Interviewer: The target is peptide deformylase from Succinivibrionaceae: MAILELLYYPDEKLHQASSPVTEFNDELKKLVTDMFETMYADEGIGLAAPQINVFKRIVVIDVVNERKPEDQLVLINPEFISKEGTTGIDEGCLSVPGLRGKVERAEKVTVKAQNLNGEFFEINADGLLAICLQHEIDHLNGKLFIDYLSPLKRNMYRSKAKLLAKERERQKKQQD

The starting binder is: MDKSLEYIVVMFVRLLAPEISPEEVERAIRRMTPEERRLWRRAEALRFAGFTRRAVRVARRLARRVARRLRRERQ

In silico complex, binder last:
């Protein structure tokens, strides 16, 4: 069980589309375990594999965030079946630290996906879960919530991103 | 997707005082004392500056004060 390194905006890899998972093996199970631990370590409720430099269609979610198996969702090769309504909340992303913004999302979604054994299932979601699903599945298509914000906000954030990158490098050098 | 600051504070209050409902904590955050508000603004500023770990430490301090206040009000 490991804490994986995140990719951070404006890394161009975050804008890559991810490929389907075709093998449902122990390596996949280990990766999903590590993704949950990485998500929790950074105070997240969702994480997509591209954020940890793996360009496969894998999403992990725990919006309740009590680390209980019944609240943990694993979505392999997810796709939207339907979207209804319009909503938005102030979103944040583990790969875009220090930025929050409102993004227009569907209020209700139905998502089809596979579990760790490759078996298909569907989720009907609203509320925070619906928003989180849309946020995380966007990552699989190379899209970040910051892409919906104005060019001015994105440009302003690039300066902050440089400072944060320097701080992360300083912290790495101070670790034993 | 990350957690909002409110989510973090509610989570920590409920870890410290599980008998207090999330709705009750949310109401308490809307009526923070001056010291609680100071901690909130500090955590918010640290978070906007990208110092997530430091922001969480301050949020934990805030949650302790909120939990203590709410327990006094209930008992």
């Amino acid at each position: 069980m490991a804490i994986l390194e995140l990719l951070y905006y404006p890394d161009e890899k975050l804008h890559q589309a991810s490929s389907p998972v075709t093998e449902f093996n122990d390596e996949l199970k280990k990766l999903v375990t590590d993704m949950f631990e990485t998500m929790y370590a950074d105070e997240g409720i969702g994480l997509a594999a591209p954020q940890i430099n793996v360009f496969k269609r894998i999403v992990v979610i725990d919006v309740v965030n009590e680390r209980k198996p019944e609240d943990q969702l694993v979505l392999i090769n997810p796709e939207f079946i339907s979207k209804e309504g319009t909503t938005g909340i102030d979103e944040g992303c583990l790969s875009v630290p220090g930025l929050r913004g409102k993004v227009e999302r569907a209020e209700k979604v139905t998502v089809k996906a596979q579990n760790l054994n490759g078996e298909f299932f569907e989720i009907n979601a609203d509320g925070l879960l619906a928003i989180c699903l849309q946020h995380e599945i966007d990552h699989l298509n190379g899209k970040l919530f910051i892409d919906y914000l104005s060019p001015l906000k994105r440009n302003m954030y690039r300066s902050k991103a440089k400072l944060l990158a320097k701080e992360r490098e300083r912290q790495k050098k101070q670790q034993d | 997707m990350d957690k909002s600051l409110e989510y973090i504070v509610v989570m920590f209050v409920r870890l410290l005082a599980p008998e207090i409902s999330p709705e009750e904590v949310e109401r308490a955050i809307r009526r923070m004392t001056p010291e609680e508000r100071r901690l909130w603004r500090r955590a918010e500023a640290l978070r906007f500056a990208g110092f997530t770990r430091r922001a969480v430490r301050v949020a934990r301090r805030l949650a302790r004060r909120v939990a203590r206040r709410l327990r006094r009000e209930r008992q």

All structures and outcomes here are computed predictions, not measurements.

The first mutant changes the binder's I to L at position 8, R to W at 47 and A to R at 49. What happens?

Designer: Binder I8 has no stable contact, R47 sits near the similarly charged target R100, and A49 grazes target L164. Predicted binding is reduced. The mutant cannot be placed reliably, so contacts offer no explanation.

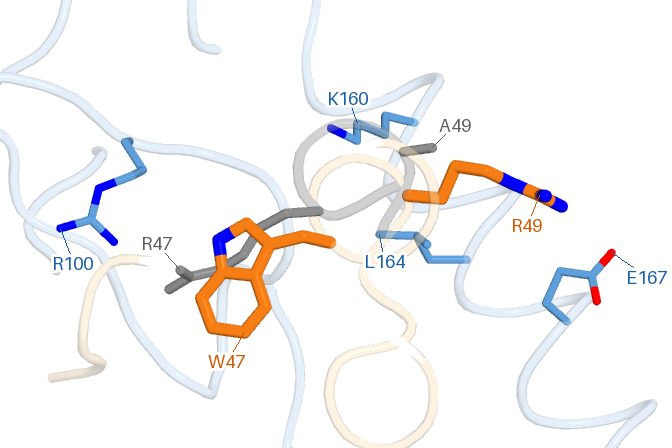
R to W at 47 and A to R at 49 near target R100, K160 and L164, with old side chains gray, new ones orange and target residues blue. Only one of the repeated predictions is pictured each time, with dashes for its possible hydrogen bonds; the discussion ignores those that don't recur across predictions.

Interviewer: What about S to H at position 4, M to L at 11 and G to A at 50?

Designer: The originals lightly touch target R100, E43/N65 and G98/L164, respectively. Predicted binding is greatly reduced, with no dependable pose to show why.

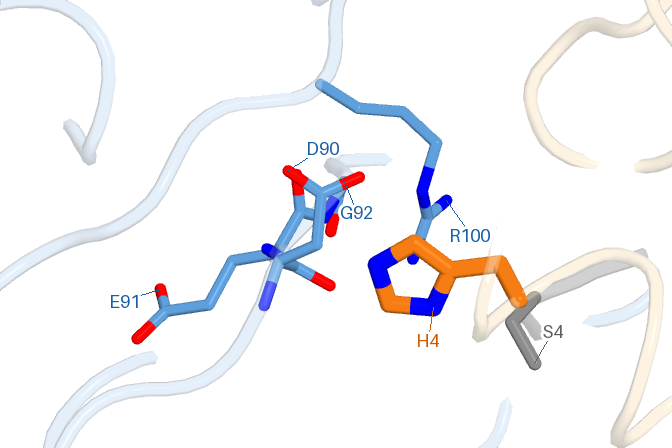
S to H at 4, overlaid on the earlier pose near target D90 and R100.

Interviewer: And M to A at position 1, Y to P at 7 and F to H at 51?

Designer: Binder M1 nestles among target I45, I89, E91, I131, C132 and H135. Binder Y7 hydrogen-bonds to the target backbone at V63 and V64, and F51 meets target E167. Predicted binding falls sharply. Placement is uncertain, but alanine may underfill the pocket and proline may disrupt the first helix.

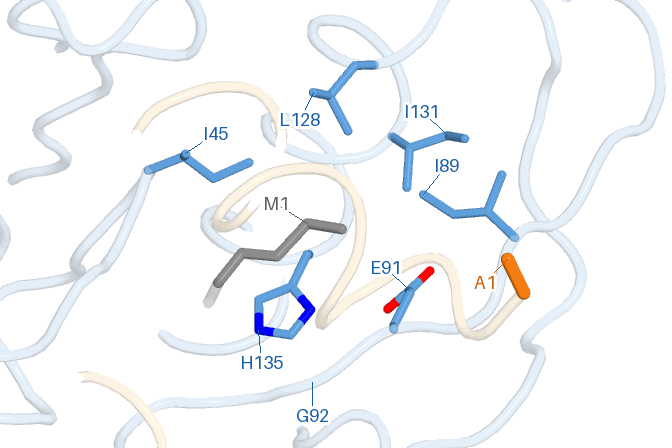
M to A at 1, overlaid on the earlier pose among target I45, I131 and H135.

Interviewer: How about I to L at position 8 with E to D at 19?

Designer: Neither original holds a steady contact. Predicted binding improves, making this the incumbent. Binder L8 rests against target E43 and M11 against target N65, while D19 stays uninvolved. Leucine's shape may fit better, though the changes are not separated.

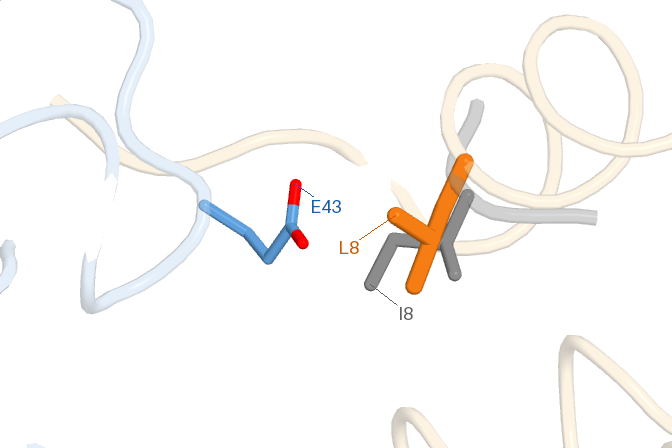
I to L at 8 beside target E43.

Interviewer: What about D to R at position 2 and M to R at 11?

Designer: Binder D2 forms a salt bridge with target R100 and a backbone hydrogen bond with target G92; M11 touches target N65. Predicted binding is much reduced. No reliable pose emerges, but reversing the charge at position 2 plausibly turns attraction into repulsion.

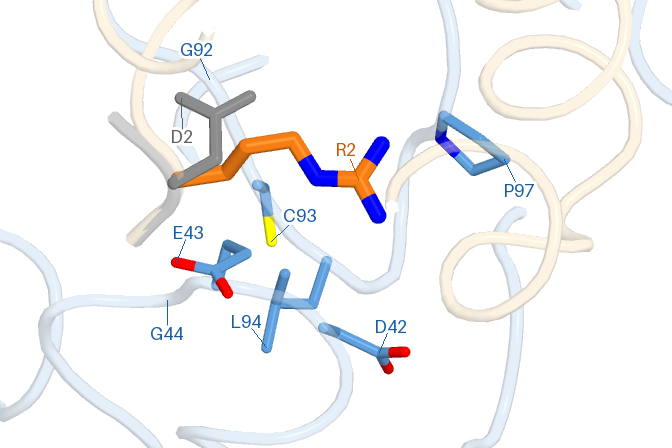
D to R at 2 near target G92, C93 and L94.

Interviewer: And D to R at position 2, K to M at 3 and F to D at 48?

Designer: Binder D2 pairs with target R100, K3 salt-bridges target E43, and F48's backbone hydrogen-bonds to target K160. Predicted binding drops steeply. The pose is uncertain; removing both salt bridges may contribute.

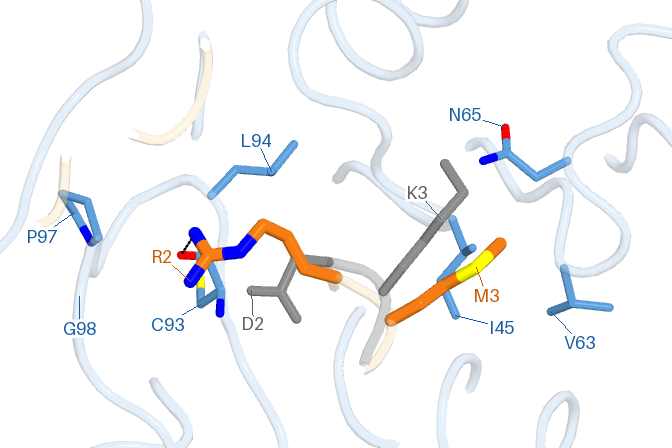
D to R at 2 and K to M at 3 near target I45, N65 and L94.

Interviewer: What about just D to R at position 2 and K to M at 3?

Designer: The originals pair with target R100 and E43. Again predicted binding is greatly reduced, without a trustworthy pose, so the loss does not require the change at 48.

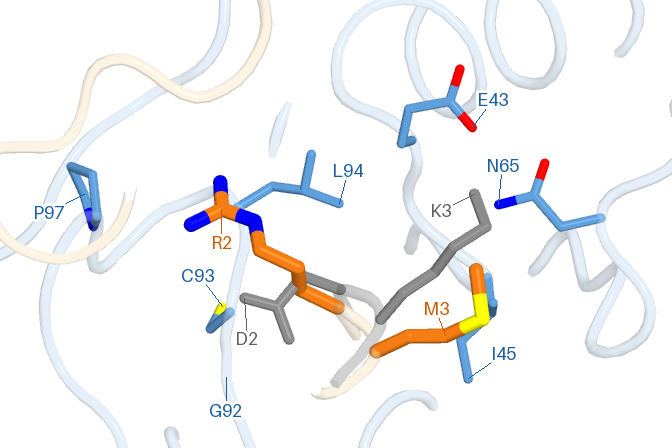
D to R at 2 and K to M at 3 near target E43, I45 and G92.

Interviewer: Suppose D to R at position 2 and K to M at 3 come with M to R at 11?

Designer: That replaces the same salt-bridging residues and the methionine against target N65. Predicted binding is reduced, though less severely. Placement remains unreliable, but binder R11 appears to help in this combination.

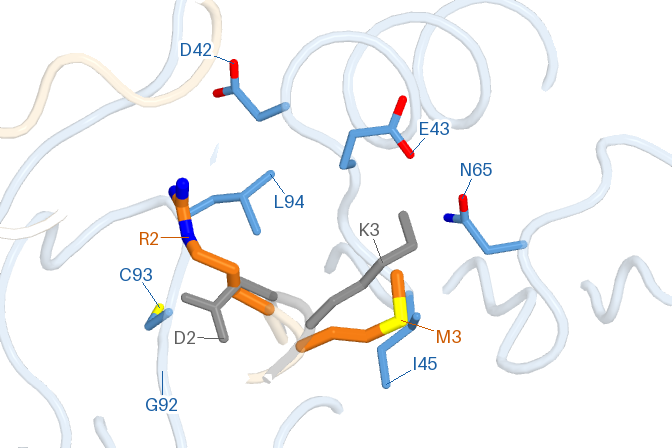
D to R at 2 and K to M at 3 near target D42, E43 and N65.

Interviewer: And K to M at position 3, M to R at 11 and F to D at 48?

Designer: Binder K3 contacts target E43, I45 and N65, M11 meets target N65, and F48's backbone bonds to target K160. Predicted binding is greatly improved, and this becomes the incumbent. Binder M3 keeps lysine's packing partners, R11 salt-bridges target E43 and hydrogen-bonds to target N65, and D48 retains the backbone bond. Arginine may take over lysine's charge pairing. The related mutants that lose all replace binder D2, suggesting that it matters.

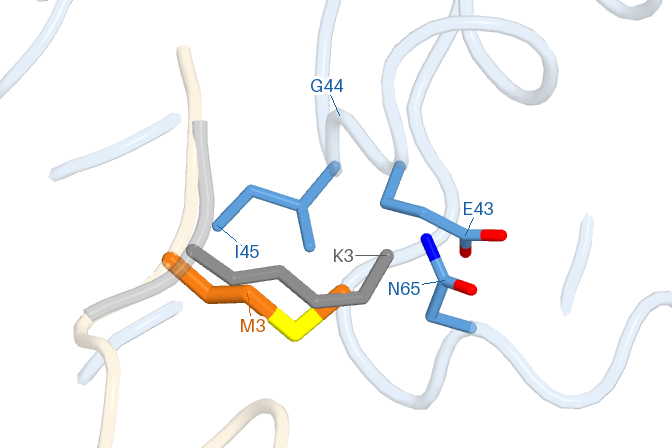
K to M at 3 beside target E43, I45 and N65.

Interviewer: What comes of M to Y at position 1 and F to L at 51?

Designer: Binder M1 fills the pocket by target I45, and F51 leans on target L164. The result is reduced predicted binding. Binder Y1 keeps the backbone bonds and reaches target L128, while L51 only brushes target E167. Tyrosine may be too bulky or polar for this pocket.

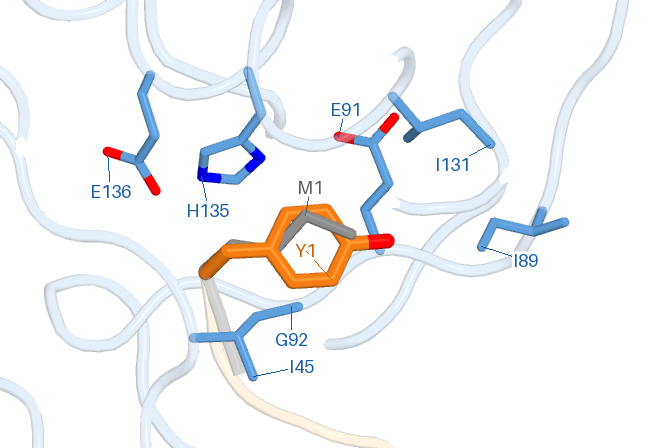
M to Y at 1 among target I45, I131 and H135.

Interviewer: And L to E at position 15 with R to H at 47?

Designer: Binder L15 has no steady partner, and R47 lies near target R100. Predicted binding declines. Binder H47 skims target G98 and R100, E15 finds no partner, and R11 loses a hydrogen bond to target N65. An added acid may be unwelcome near the target's E43 and E66.

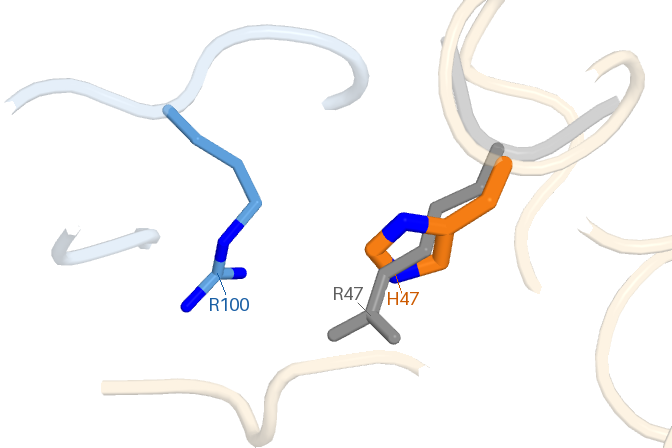
R to H at 47 beside target R100.

Interviewer: How about S to Q at position 4, A to V at 49 and F to M at 51?

Designer: Binder S4 grazes target R100, A49 grazes target G98, K160 and L164, and F51 rests on that leucine. Predicted binding is strongly reduced. Binder Q4 and V49 make only glancing contacts, M51 has none that persists, and M3 and F12 come away from target E43. Looser packing may be responsible.

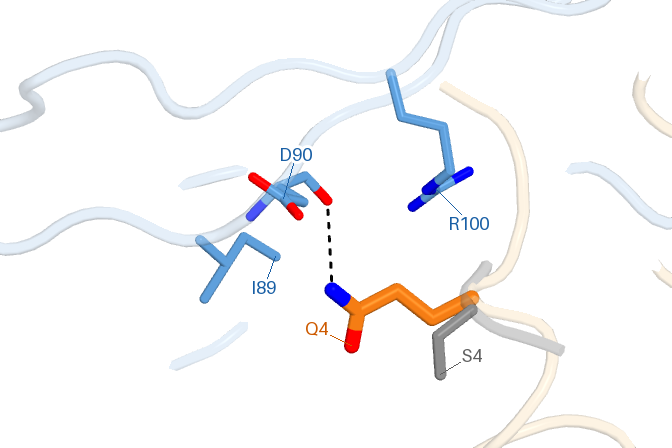
S to Q at 4 near target I89, D90 and R100.

Interviewer: And S to A at position 4 with F to Y at 12?

Designer: Binder S4 brushes target R100, and F12 lies against target E43. Predicted binding is reduced. Binder A4 still brushes its neighbour, and Y12 hydrogen-bonds to target E43, but M3 loses its packing there. The new bond may not repay that disturbance.

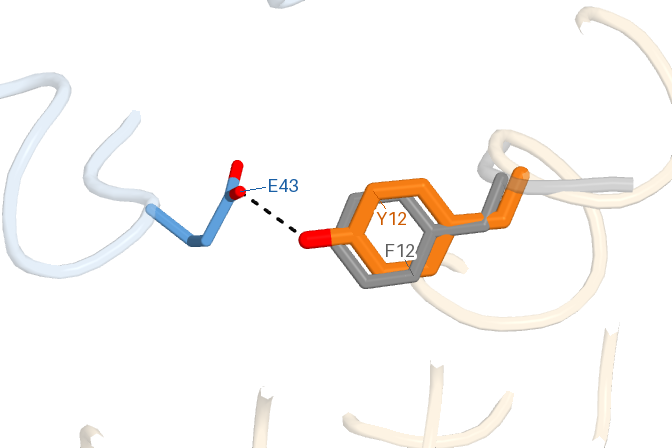
F to Y at 12 beside target E43.

Interviewer: What about D to Q at position 2, R to H at 11 and F to S at 51?

Designer: Binder D2 and R11 salt-bridge target R100 and E43, and F51 contacts target L164. There is a large reduction in predicted binding. Binder Q2 and H11 bond to the target backbone, but both salt bridges vanish and S51 has no stable contact. Lost charge pairing probably contributes.

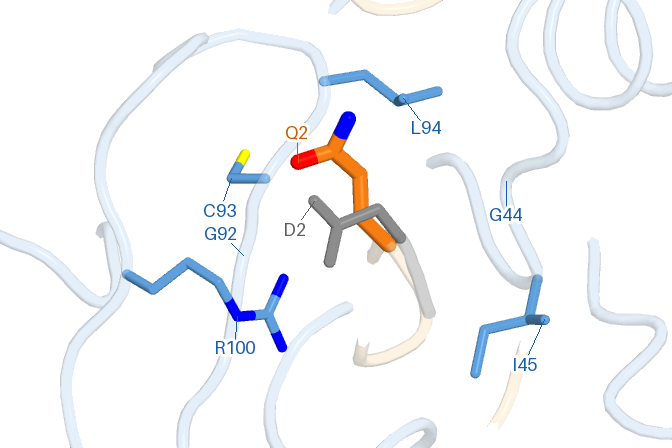
D to Q at 2 near target G92, L94 and R100.

Interviewer: And R to Y at position 47 with T to Y at 52?

Designer: Binder R47 is close to target R100, and T52 touches target D42. Predicted binding is much reduced. Binder Y47 hydrogen-bonds to target R100 and Y52 keeps threonine's contact, while D2 loses a bond to target G92. These contacts do not explain so large a loss.

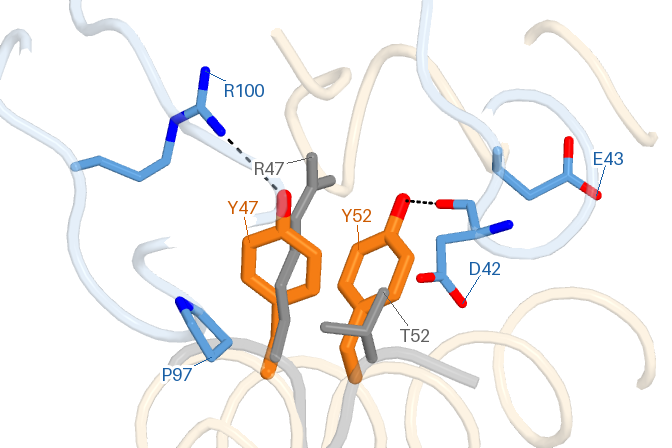
R to Y at 47 and T to Y at 52 near target R100 and D42.

Interviewer: How about Y to L at position 7 and L to R at 15?

Designer: Binder Y7 bonds to the backbone of target V63, and L15 lacks a steady contact. Predicted binding is improved, giving a new incumbent. Binder L7 grazes target L128. Binder R15 takes over the salt bridge to target E43 and the bonds to target N65, while R11 shifts to the target backbone at V63 and V64. The arginines seem to cover this polar loop better together.

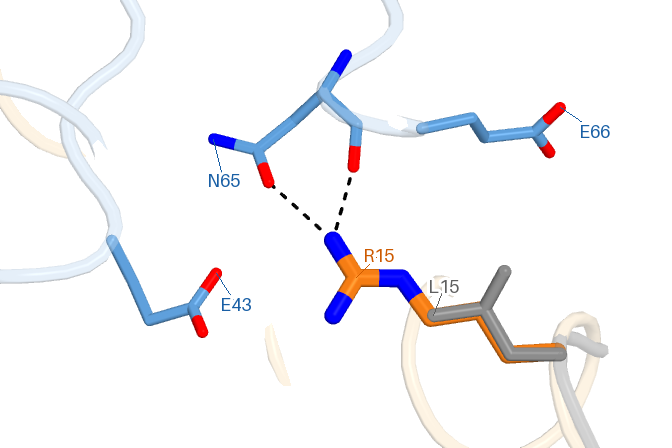
L to R at 15 near target E43, N65 and E66.

Interviewer: And M to I at position 3, S to K at 4 and R to G at 60?

Designer: Binder M3 contacts target E43, I45 and N65, S4 skims target R100, and R60 salt-bridges target E43. Predicted binding goes down. Binder I3 retains only target I45, K4 brings positive charge near target R100, and G60 loses the bridge. Any of these could contribute.

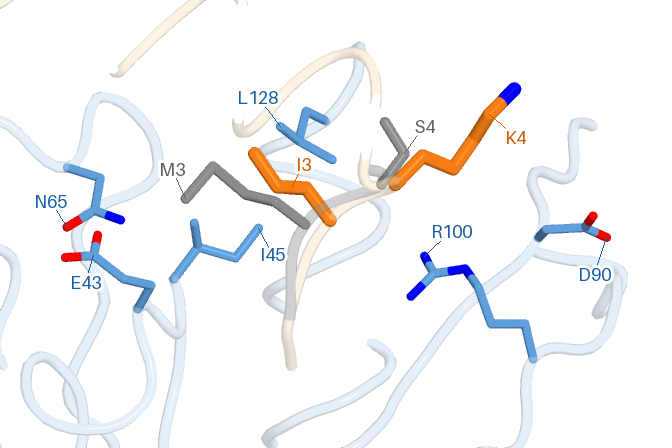
M to I at 3 and S to K at 4 near target E43, I45 and R100.

Interviewer: What about D to E at position 48, F to L at 51 and V to L at 56?

Designer: Binder D48's backbone bonds to target K160, F51 meets target L164 and E167, and V56 touches target E43. Predicted binding improves, and the changes are kept. Binder E48 preserves the bond, L51 only brushes target L164, and L56 spans target D42 and E43. The longer reach at 56 may help, though it is not isolated.

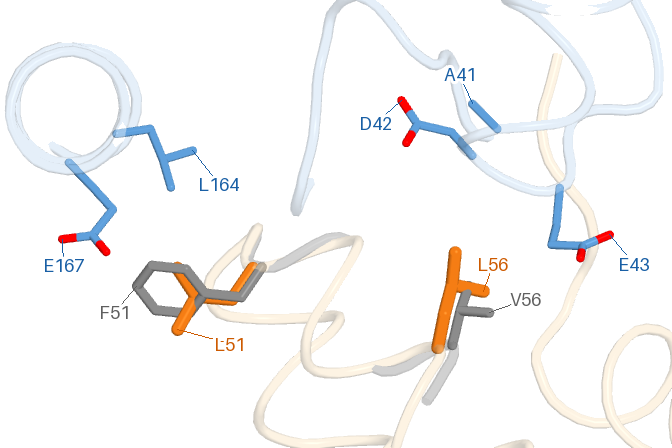
V to L at 56 and F to L at 51 near target D42, E43 and L164.

Interviewer: Which design is best overall?

Designer: That last mutant, with predicted binding greatly improved over the start. It carries M3, L7, L8, R11, R15, D19, E48, L51 and L56: MDMSLELLVVRFVRRLAPDISPEEVERAIRRMTPEERRLWRRAEALREAGLTRRALRVARRLARRVARRLRRERQ

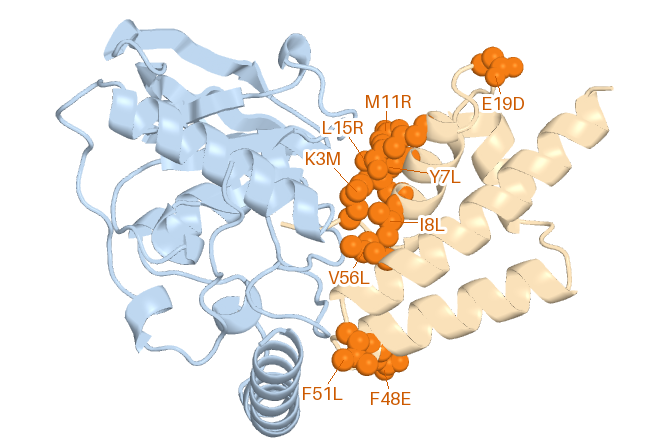
The final complex, with the target pale blue, the binder pale orange and side chains that differ from the start as orange spheres.

Interviewer: What does this target want from a binder?

Designer: The predictions favor methionine at binder position 1, in the pocket lined by target I45, I131, C132 and H135, with its backbone bonded to target I45, G46 and E136. They favor aspartate at 2, facing target R100, and a long, flexible side chain at 3.

Around the target's acidic D42 and E43, the best binder combines positive R15, R53 and R60 with nonpolar packing from L8, F12 and L56. Binder R11 bonds to the target backbone at V64, while position 48 meets target K160 through its own backbone.

Because the changes come in groups, the cautions are inferences. The predictions disfavor alanine or tyrosine at 1, losing the acid at 2, proline in the first helix and aromatic replacements at 47.